# Side-chain changes in a minibinder against UPF0102 protein EII11_07060

The target was the UPF0102 protein EII11_07060 from Actinomycetes.

Target sequence: MNIEHVRTQQANSDNVSAASAGSSHKTRLGAIGEAIAVDLLSTQGLHILEQNWRDGRRGELDIIAADPAAGCYVVVEVRTRIGNSHGSAFASIDARKYARLRRLAAAWLATQEHKRHVRIDVIALTLPESMRELISAGEMACDLVSSQASIHWEKAVAA

Starting binder sequence: MSKLKVGGLTEEELAKIALSLMKKTAKAFGFKESDIVDVVVYEDEDTFKVLMTDKKGNQYLVILKKEKAKALLKEVEEEEKQ

Computed backbone of the complex, before any changes:
Amino acid sequence: MNIEHVRTQQANSDNVSAASAGSSHKTRLGAIGEAIAVDLLSTQGLHILEQNWRDGRRGELDIIAADPAAGCYVVVEVRTRIGNSHGSAFASIDARKYARLRRLAAAWLATQEHKRHVRIDVIALTLPESMRELISAGEMACDLVSSQASIHWEKAVAA
Amino acid sequence: MSKLKVGGLTEEELAKIALSLMKKTAKAFGFKESDIVDVVVYEDEDTFKVLMTDKKGNQYLVILKKEKAKALLKEVEEEEKQ
Repeated sequence: MNIEHVRTQQANSDNVSAASAGSSHKTRLGAIGEAIAVDLLSTQGLHILEQNWRDGRRGELDIIAADPAAGCYVVVEVRTRIGNSHGSAFASIDARKYARLRRLAAAWLATQEHKRHVRIDVIALTLPESMRELISAGEMACDLVSSQASIHWEKAVAA
Repeated sequence: MSKLKVGGLTEEELAKIALSLMKKTAKAFGFKESDIVDVVVYEDEDTFKVLMTDKKGNQYLVILKKEKAKALLKEVEEEEKQ
């Protein structure tokens, strides 16, 4: 094995606002996955605009970001599991979920002064099996272990 | 080629860390180290983030606090003396 390309890039250190305690229940695993997704998006040059944005009782969007390189907004649905396999099916969303995300994205866009295309992405994260015990042990265990994730980022999903 | 330091580490030191993290990640997810074709190290104030891409396009991310990166480097350098 050789590393043909190693490069460095300065990233913004504030990836996650204080954990939002919205009305919806969020699992500890889901919160970890969302934090990793924010880090990934920021590292890739996207600017985080919202986390857990709600449209009243109609629903919630996990992450809303701006992609300056593509010139668009991005709604990111985050999925997180523990395991050791990769599957594009884990990153797929069905037509009903897609329609709901589109409706929520349109509602958010209506609140923006600048109207741009809104892209819908899915970030599917798989944490290694060894994380299962650490997540069960609580917050301190998660702080002591390096985060490792297998990533499947499906851009511009459509139904 | 000038030696650019990132977070107080040289490119050679970062490569050692990235290789060690690749080995650990390979064990955790059951892939071959030889399948990794791209490794990018990102730095922010407190962490390094190592993004690995394999020949099939699968990606793996490791987020590591800088203090732990220095400890890992020490472990790698001890192993090289054997």

All structures here were computed, and every statement about binding rests on a prediction rather than a measurement.

Step 1. The starting binder served as the first template, the design to be changed and compared against. F29I replaced a first-helix ring that lay against target T126 to P128 and Q148 to S150. Predicted affinity was far lower. No reliable binding arrangement emerged, suggesting that a short, branched side chain could not cover this broad patch.

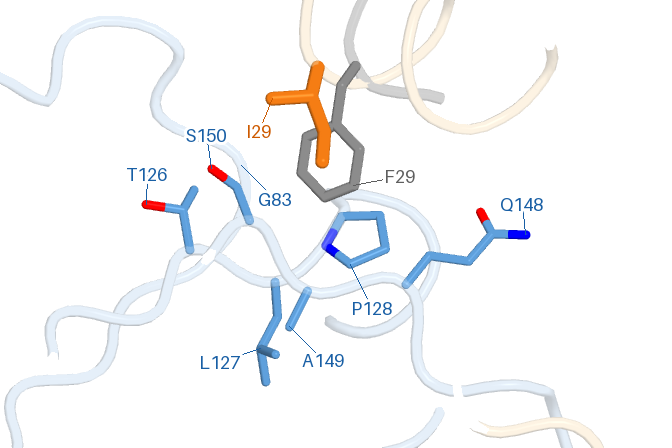
F29I beside target T126 to P128 and Q148 to S150, with the old side chain gray, the new one orange and target residues blue. In every panel, a dashed line is a polar contact in that particular model; the description keeps to bonds found in a majority of the models.

Step 2. D44L changed a loop aspartate that only grazed target A11. The variant had much lower predicted affinity and could not be placed with confidence. So faint a contact does not explain the loss.

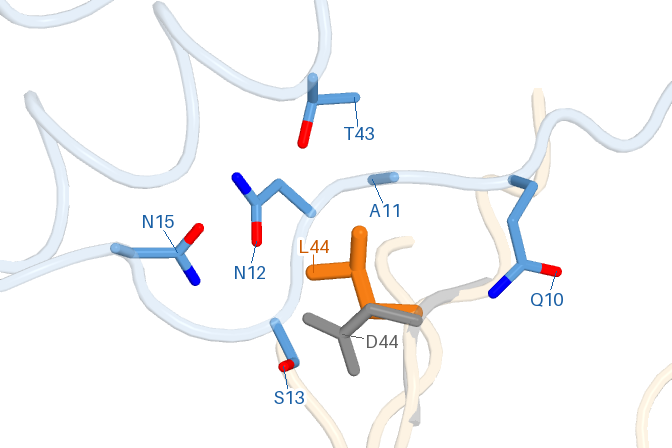
D44L overlaid on the earlier pose, near target Q10 to S13.

Step 3. L61R altered a third-strand leucine that touched target I151 and shared a backbone hydrogen bond with target A149. Predicted affinity fell sharply, and the pose became uncertain. Burying a charge among these nonpolar neighbours was probably costly.

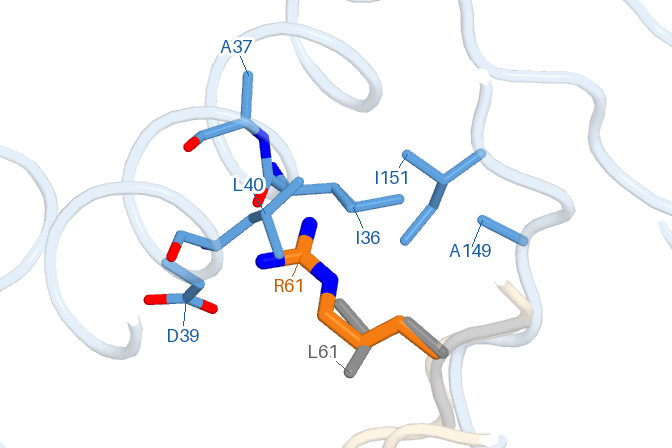
L61R overlaid on the earlier pose, among target I36, L40, A149 and I151.

Step 4. E45T replaced a loop glutamate with no lasting target contact. Predicted affinity was about the same, and the template was retained. The threonine brushed target S13, while binder D44 came near the like-charged target D39, neither with any evident net effect.

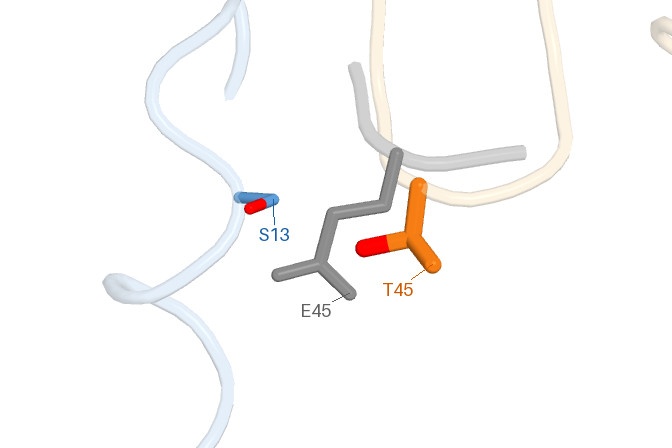
E45T near target S13.

Step 5. F29M and K49R were made together, at the ring lying on target T126 to P128 and Q148 to S150 and at a second-strand lysine touching target D39. The pair gave far lower predicted affinity and no dependable pose. Loss of the ring would fit step 1, but the arginine may also have contributed.

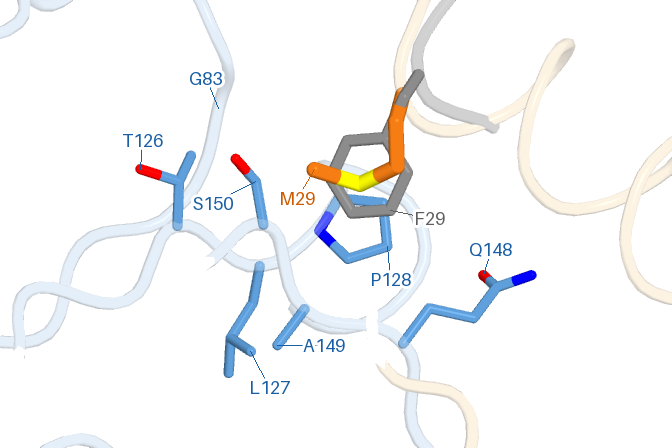
F29M beside target T126 to P128 and Q148 to S150.

Step 6. I36H changed a binder loop residue in marginal contact with target M1. Predicted affinity was lower. The histidine just reached target N2 instead, an exchange too slight to account clearly for the result.

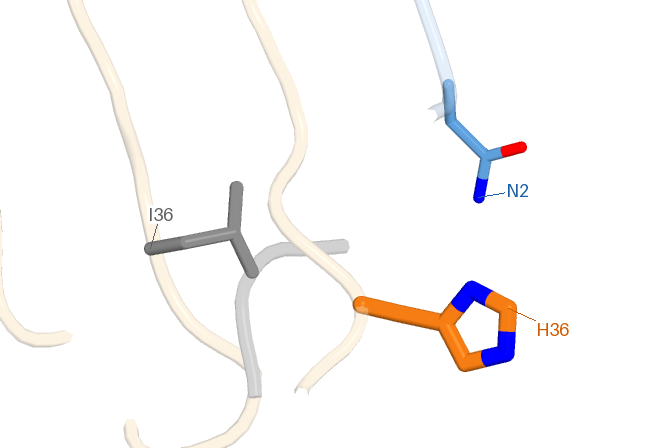
Binder change I36H near target N2, with the old binder overlaid on the new pose.

Step 7. T25I replaced a first-helix threonine that was hydrogen-bonded to target Q148. Predicted affinity came out much lower. Isoleucine still touched Q148 but had no hydroxyl to bond with it, and binder F29 lost its own contact with that glutamine. The small polar residue apparently supported both interactions.

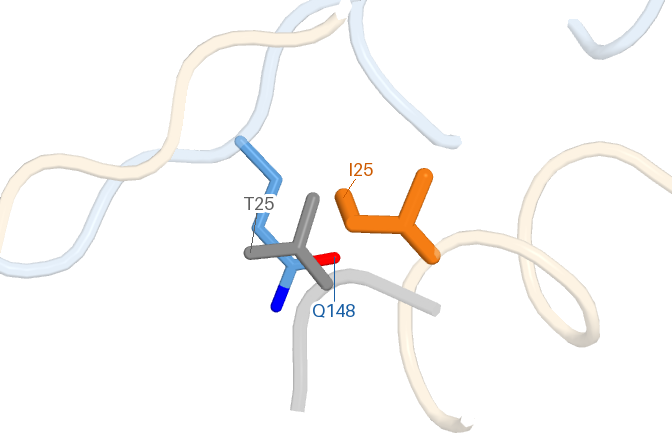
T25I beside target Q148.

Step 8. L64V shortened a third-strand leucine that scarcely met target S146. Predicted affinity was higher, and this variant became the template. Valine rested against S146, and binder K68 gained contact with target V145. Side chains branched at the beta carbon favor strands, so valine may have steadied this stretch against the target.

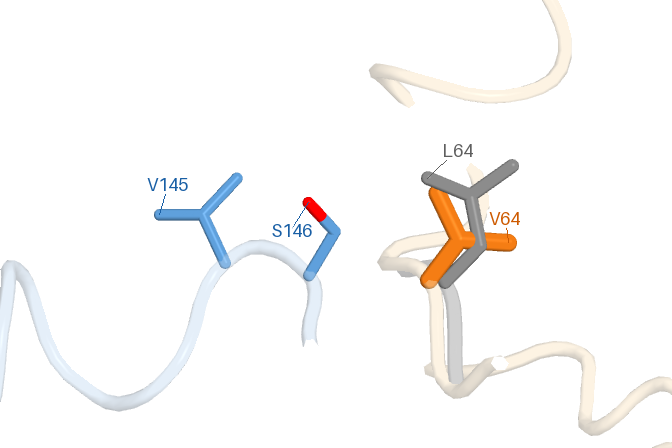
L64V beside target V145 and S146.

Step 9. A15Y enlarged a first-helix alanine that grazed target V6. It came with V41L, at a first-strand valine that touched target T8 and made backbone hydrogen bonds to target R7 and Q9. Together they lowered predicted affinity. The tyrosine leaned on V6 and the leucine kept the valine's contacts, so no lost interaction explained the decline, and neither change could be singled out.

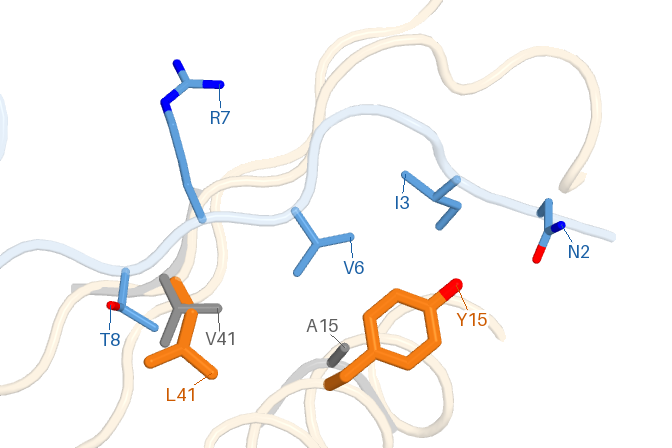
A15Y and V41L near target I3, V6, R7 and T8.

Step 10. L61F changed the leucine that, in this template, touched target L40 and I151 and bonded through its backbone to target A149. Predicted affinity rose, and the change was carried forward. Phenylalanine kept those contacts and added target I36, D39 and T43. The ring probably filled the largely nonpolar space between the target's helix and strand more completely.

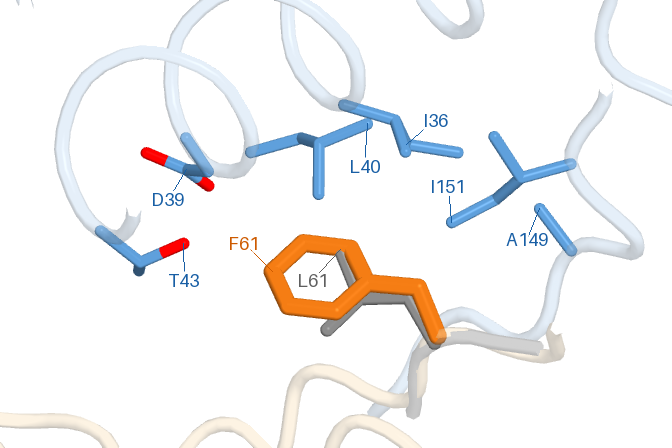
L61F among target I36, D39, L40, T43, A149 and I151.

Step 11. K3Q removed a charge near the binder's amino terminus, where the lysine had no persistent target contact. Predicted affinity was essentially unchanged, so the template stood. Glutamine likewise stayed clear of the target.

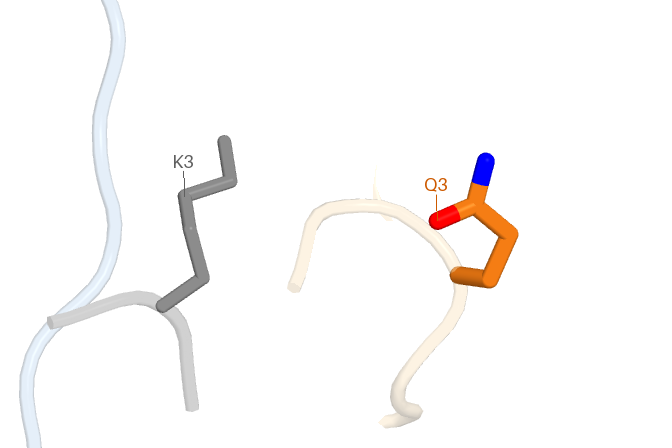
K3Q, with the old binder overlaid on the new pose and no target residue close enough to draw.

Step 12. F61V shrank the ring lying among target I36, D39, L40, T43 and I151. Alongside it, K65L replaced a third-strand lysine that touched target V145 and hydrogen-bonded to the backbones of target V145 and C142. Predicted affinity dropped steeply, with no trustworthy pose. Valine may have left a cavity, and leucine lacks the lysine's amino group for hydrogen bonding, but the two effects were not separated.

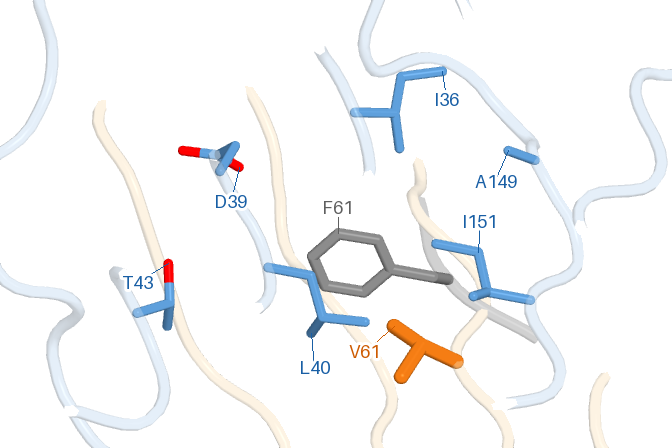
F61V among target I36, D39, L40, T43, A149 and I151.

Step 13. E33D shortened a loop glutamate that made no steady contact with the target. Predicted affinity held about level, and the change was not kept. The aspartate made no steady contact either, yet the pose shifted. Binder L14 met target H5, and binder V37 and D38 formed hydrogen bonds to target N2. Meanwhile binder M22 left target I3, D38 lost its salt bridge to target R7, and binder V39 lost its backbone bond to target H5. Gains and losses seem to have balanced.

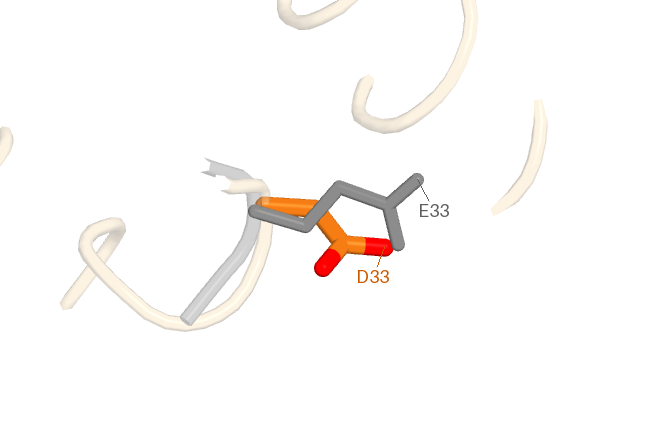
E33D, with the old binder overlaid on the new pose and no target residue within drawing range.

Step 14. F61L restored leucine in place of the ring between the target's helix and I151, while K68W replaced a second-helix lysine resting on target V145. The result was far lower predicted affinity and an unresolved pose. Leucine had been less favorable at 61 but had supported binding in the earlier models, so the bulky tryptophan may have added to the loss.

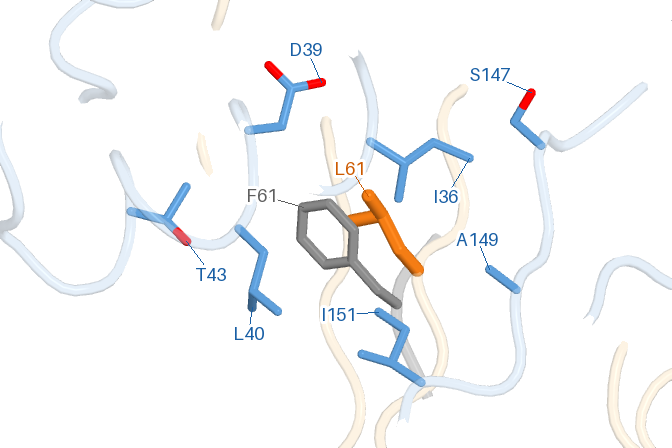
F61L among target I36, D39, L40, T43, A149 and I151.

Step 15. M22L changed a first-helix methionine touching target I3, and E43P changed a first-strand glutamate that only skimmed target Q9 to A11. With both, predicted affinity was higher, and the pair entered the template. Leucine met target M1 and proline met target T8. Binder A15 gained contact with target I3 and V6, and binder L19 with target V6, although binder V39 left target I3. The target's amino-terminal segment appears to have settled more snugly against the first helix, an effect attributable only to the pair.

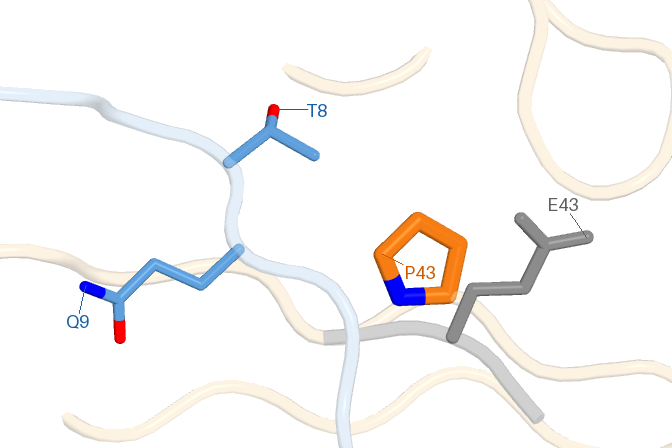
E43P beside target T8 and Q9.

Step 16. V39I and V64I each enlarged a strand valine. The first touched target M1 and V6 and made backbone bonds to target H5 and R7, and the second touched target S146. Predicted affinity hardly moved, leaving the template in place. Both isoleucines kept the same contacts, perhaps because they preserved the beta branching that suits a strand.

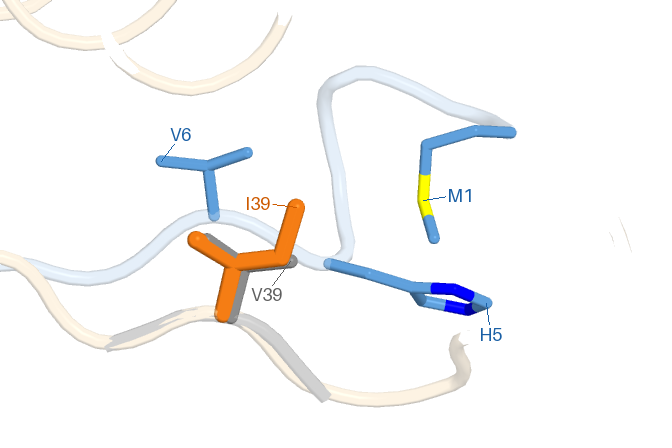
V39I near target M1, H5 and V6.

Step 17. F61W enlarged the ring that contacted target I36, D39, L40, T43 and I151. This variant showed lower predicted affinity. Tryptophan kept the backbone bond to target A149 but lost target I36. Binder Q59 and I63 gained contacts with target I151 and L144, respectively, whereas binder I36 and V39 left target M1 and binder V40 left target Q9. The larger ring probably exceeded the best fit and disturbed the seating elsewhere.

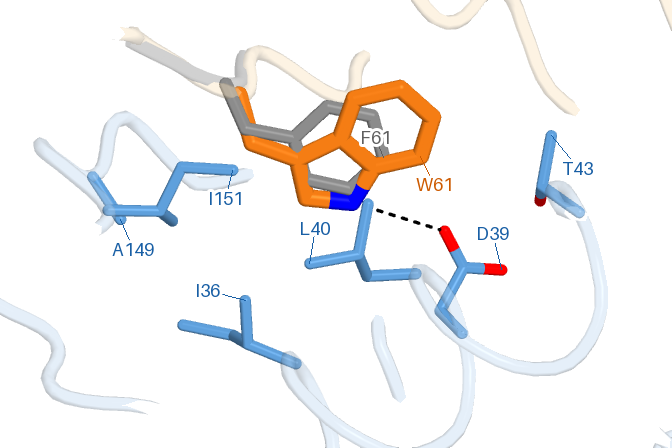
F61W among target I36, D39, L40, T43, A149 and I151.

Step 18. F29M replaced the ring covering target L127, P128 and Q148 to S150. It was combined with L51F, at a second-strand leucine lightly touching target L40, Q44 and I151. Predicted affinity was far lower. Methionine retained only target P128 and S150, while the new phenylalanine pressed against target L40, T43 and I151. Binder A15 also lost target V6, and binder I36 and V39 lost target M1. Reduced coverage at 29 fits the earlier substitutions there, although crowding by F51 could not be excluded.

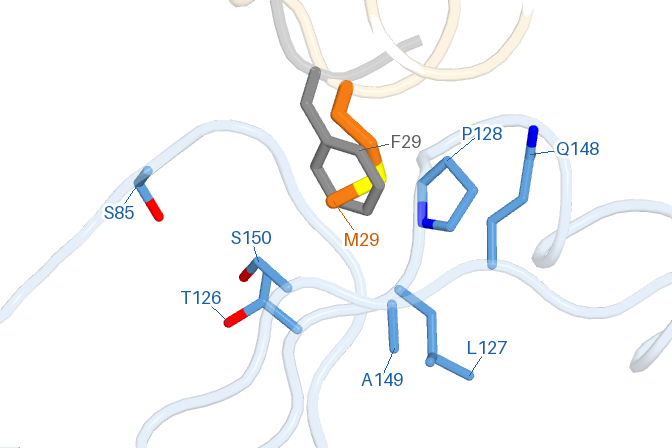
F29M near target T126 to P128 and Q148 to S150.

The best design was the template from step 15, carrying M22L, E43P, L61F and L64V. Its modelled interface was confident, and its predicted affinity was far higher than that of the starting binder.

Final binder sequence: MSKLKVGGLTEEELAKIALSLLKKTAKAFGFKESDIVDVVVYPDEDTFKVLMTDKKGNQYFVIVKKEKAKALLKEVEEEEKQ

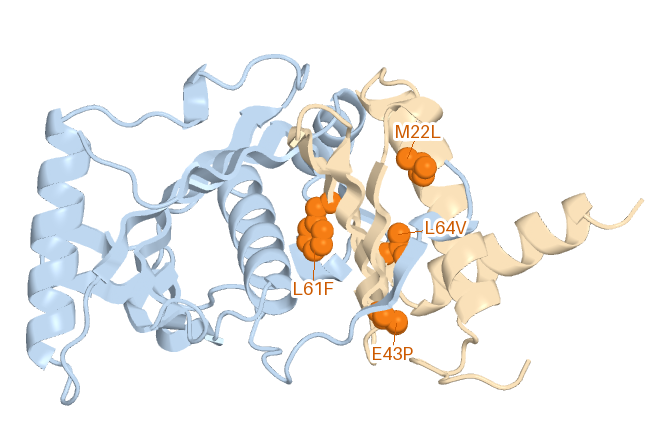
The final complex, with the target pale blue, the binder pale orange and side chains that differ from the start as orange spheres.

For this target, the predictions favor a binder that pairs its backbone with two separate segments. Binder V39 and V41 bonded to target H5, R7 and Q9, while binder Q59, F61, I63 and K65 bonded to the stretch from target V145 to I151. Along that second pairing, position 64 favors a beta-branched side chain, and position 61 favors phenylalanine over leucine, tryptophan and especially arginine.

On the binder's first helix, the models favor an aromatic ring at 29 to cover target L127, P128 and Q148 to S150, and a small hydrogen-bonding residue at 25 for target Q148. Nonpolar A15, L19 and L22 accommodate target M1, I3 and V6, with L22 and P43 supported only as a pair. The final model also held polar links from binder D38 to target R7, binder Y42 to target Q44 and binder K65 to target C142, though none was tested alone.

The predictions argue against giving up the ring at 29 or the hydroxyl at 25, and against a charge or excess bulk at 61. Binder positions 3, 33 and 45 tolerated the polar replacements tried, but light contact did not guarantee freedom: both D44L and I36H lowered predicted affinity.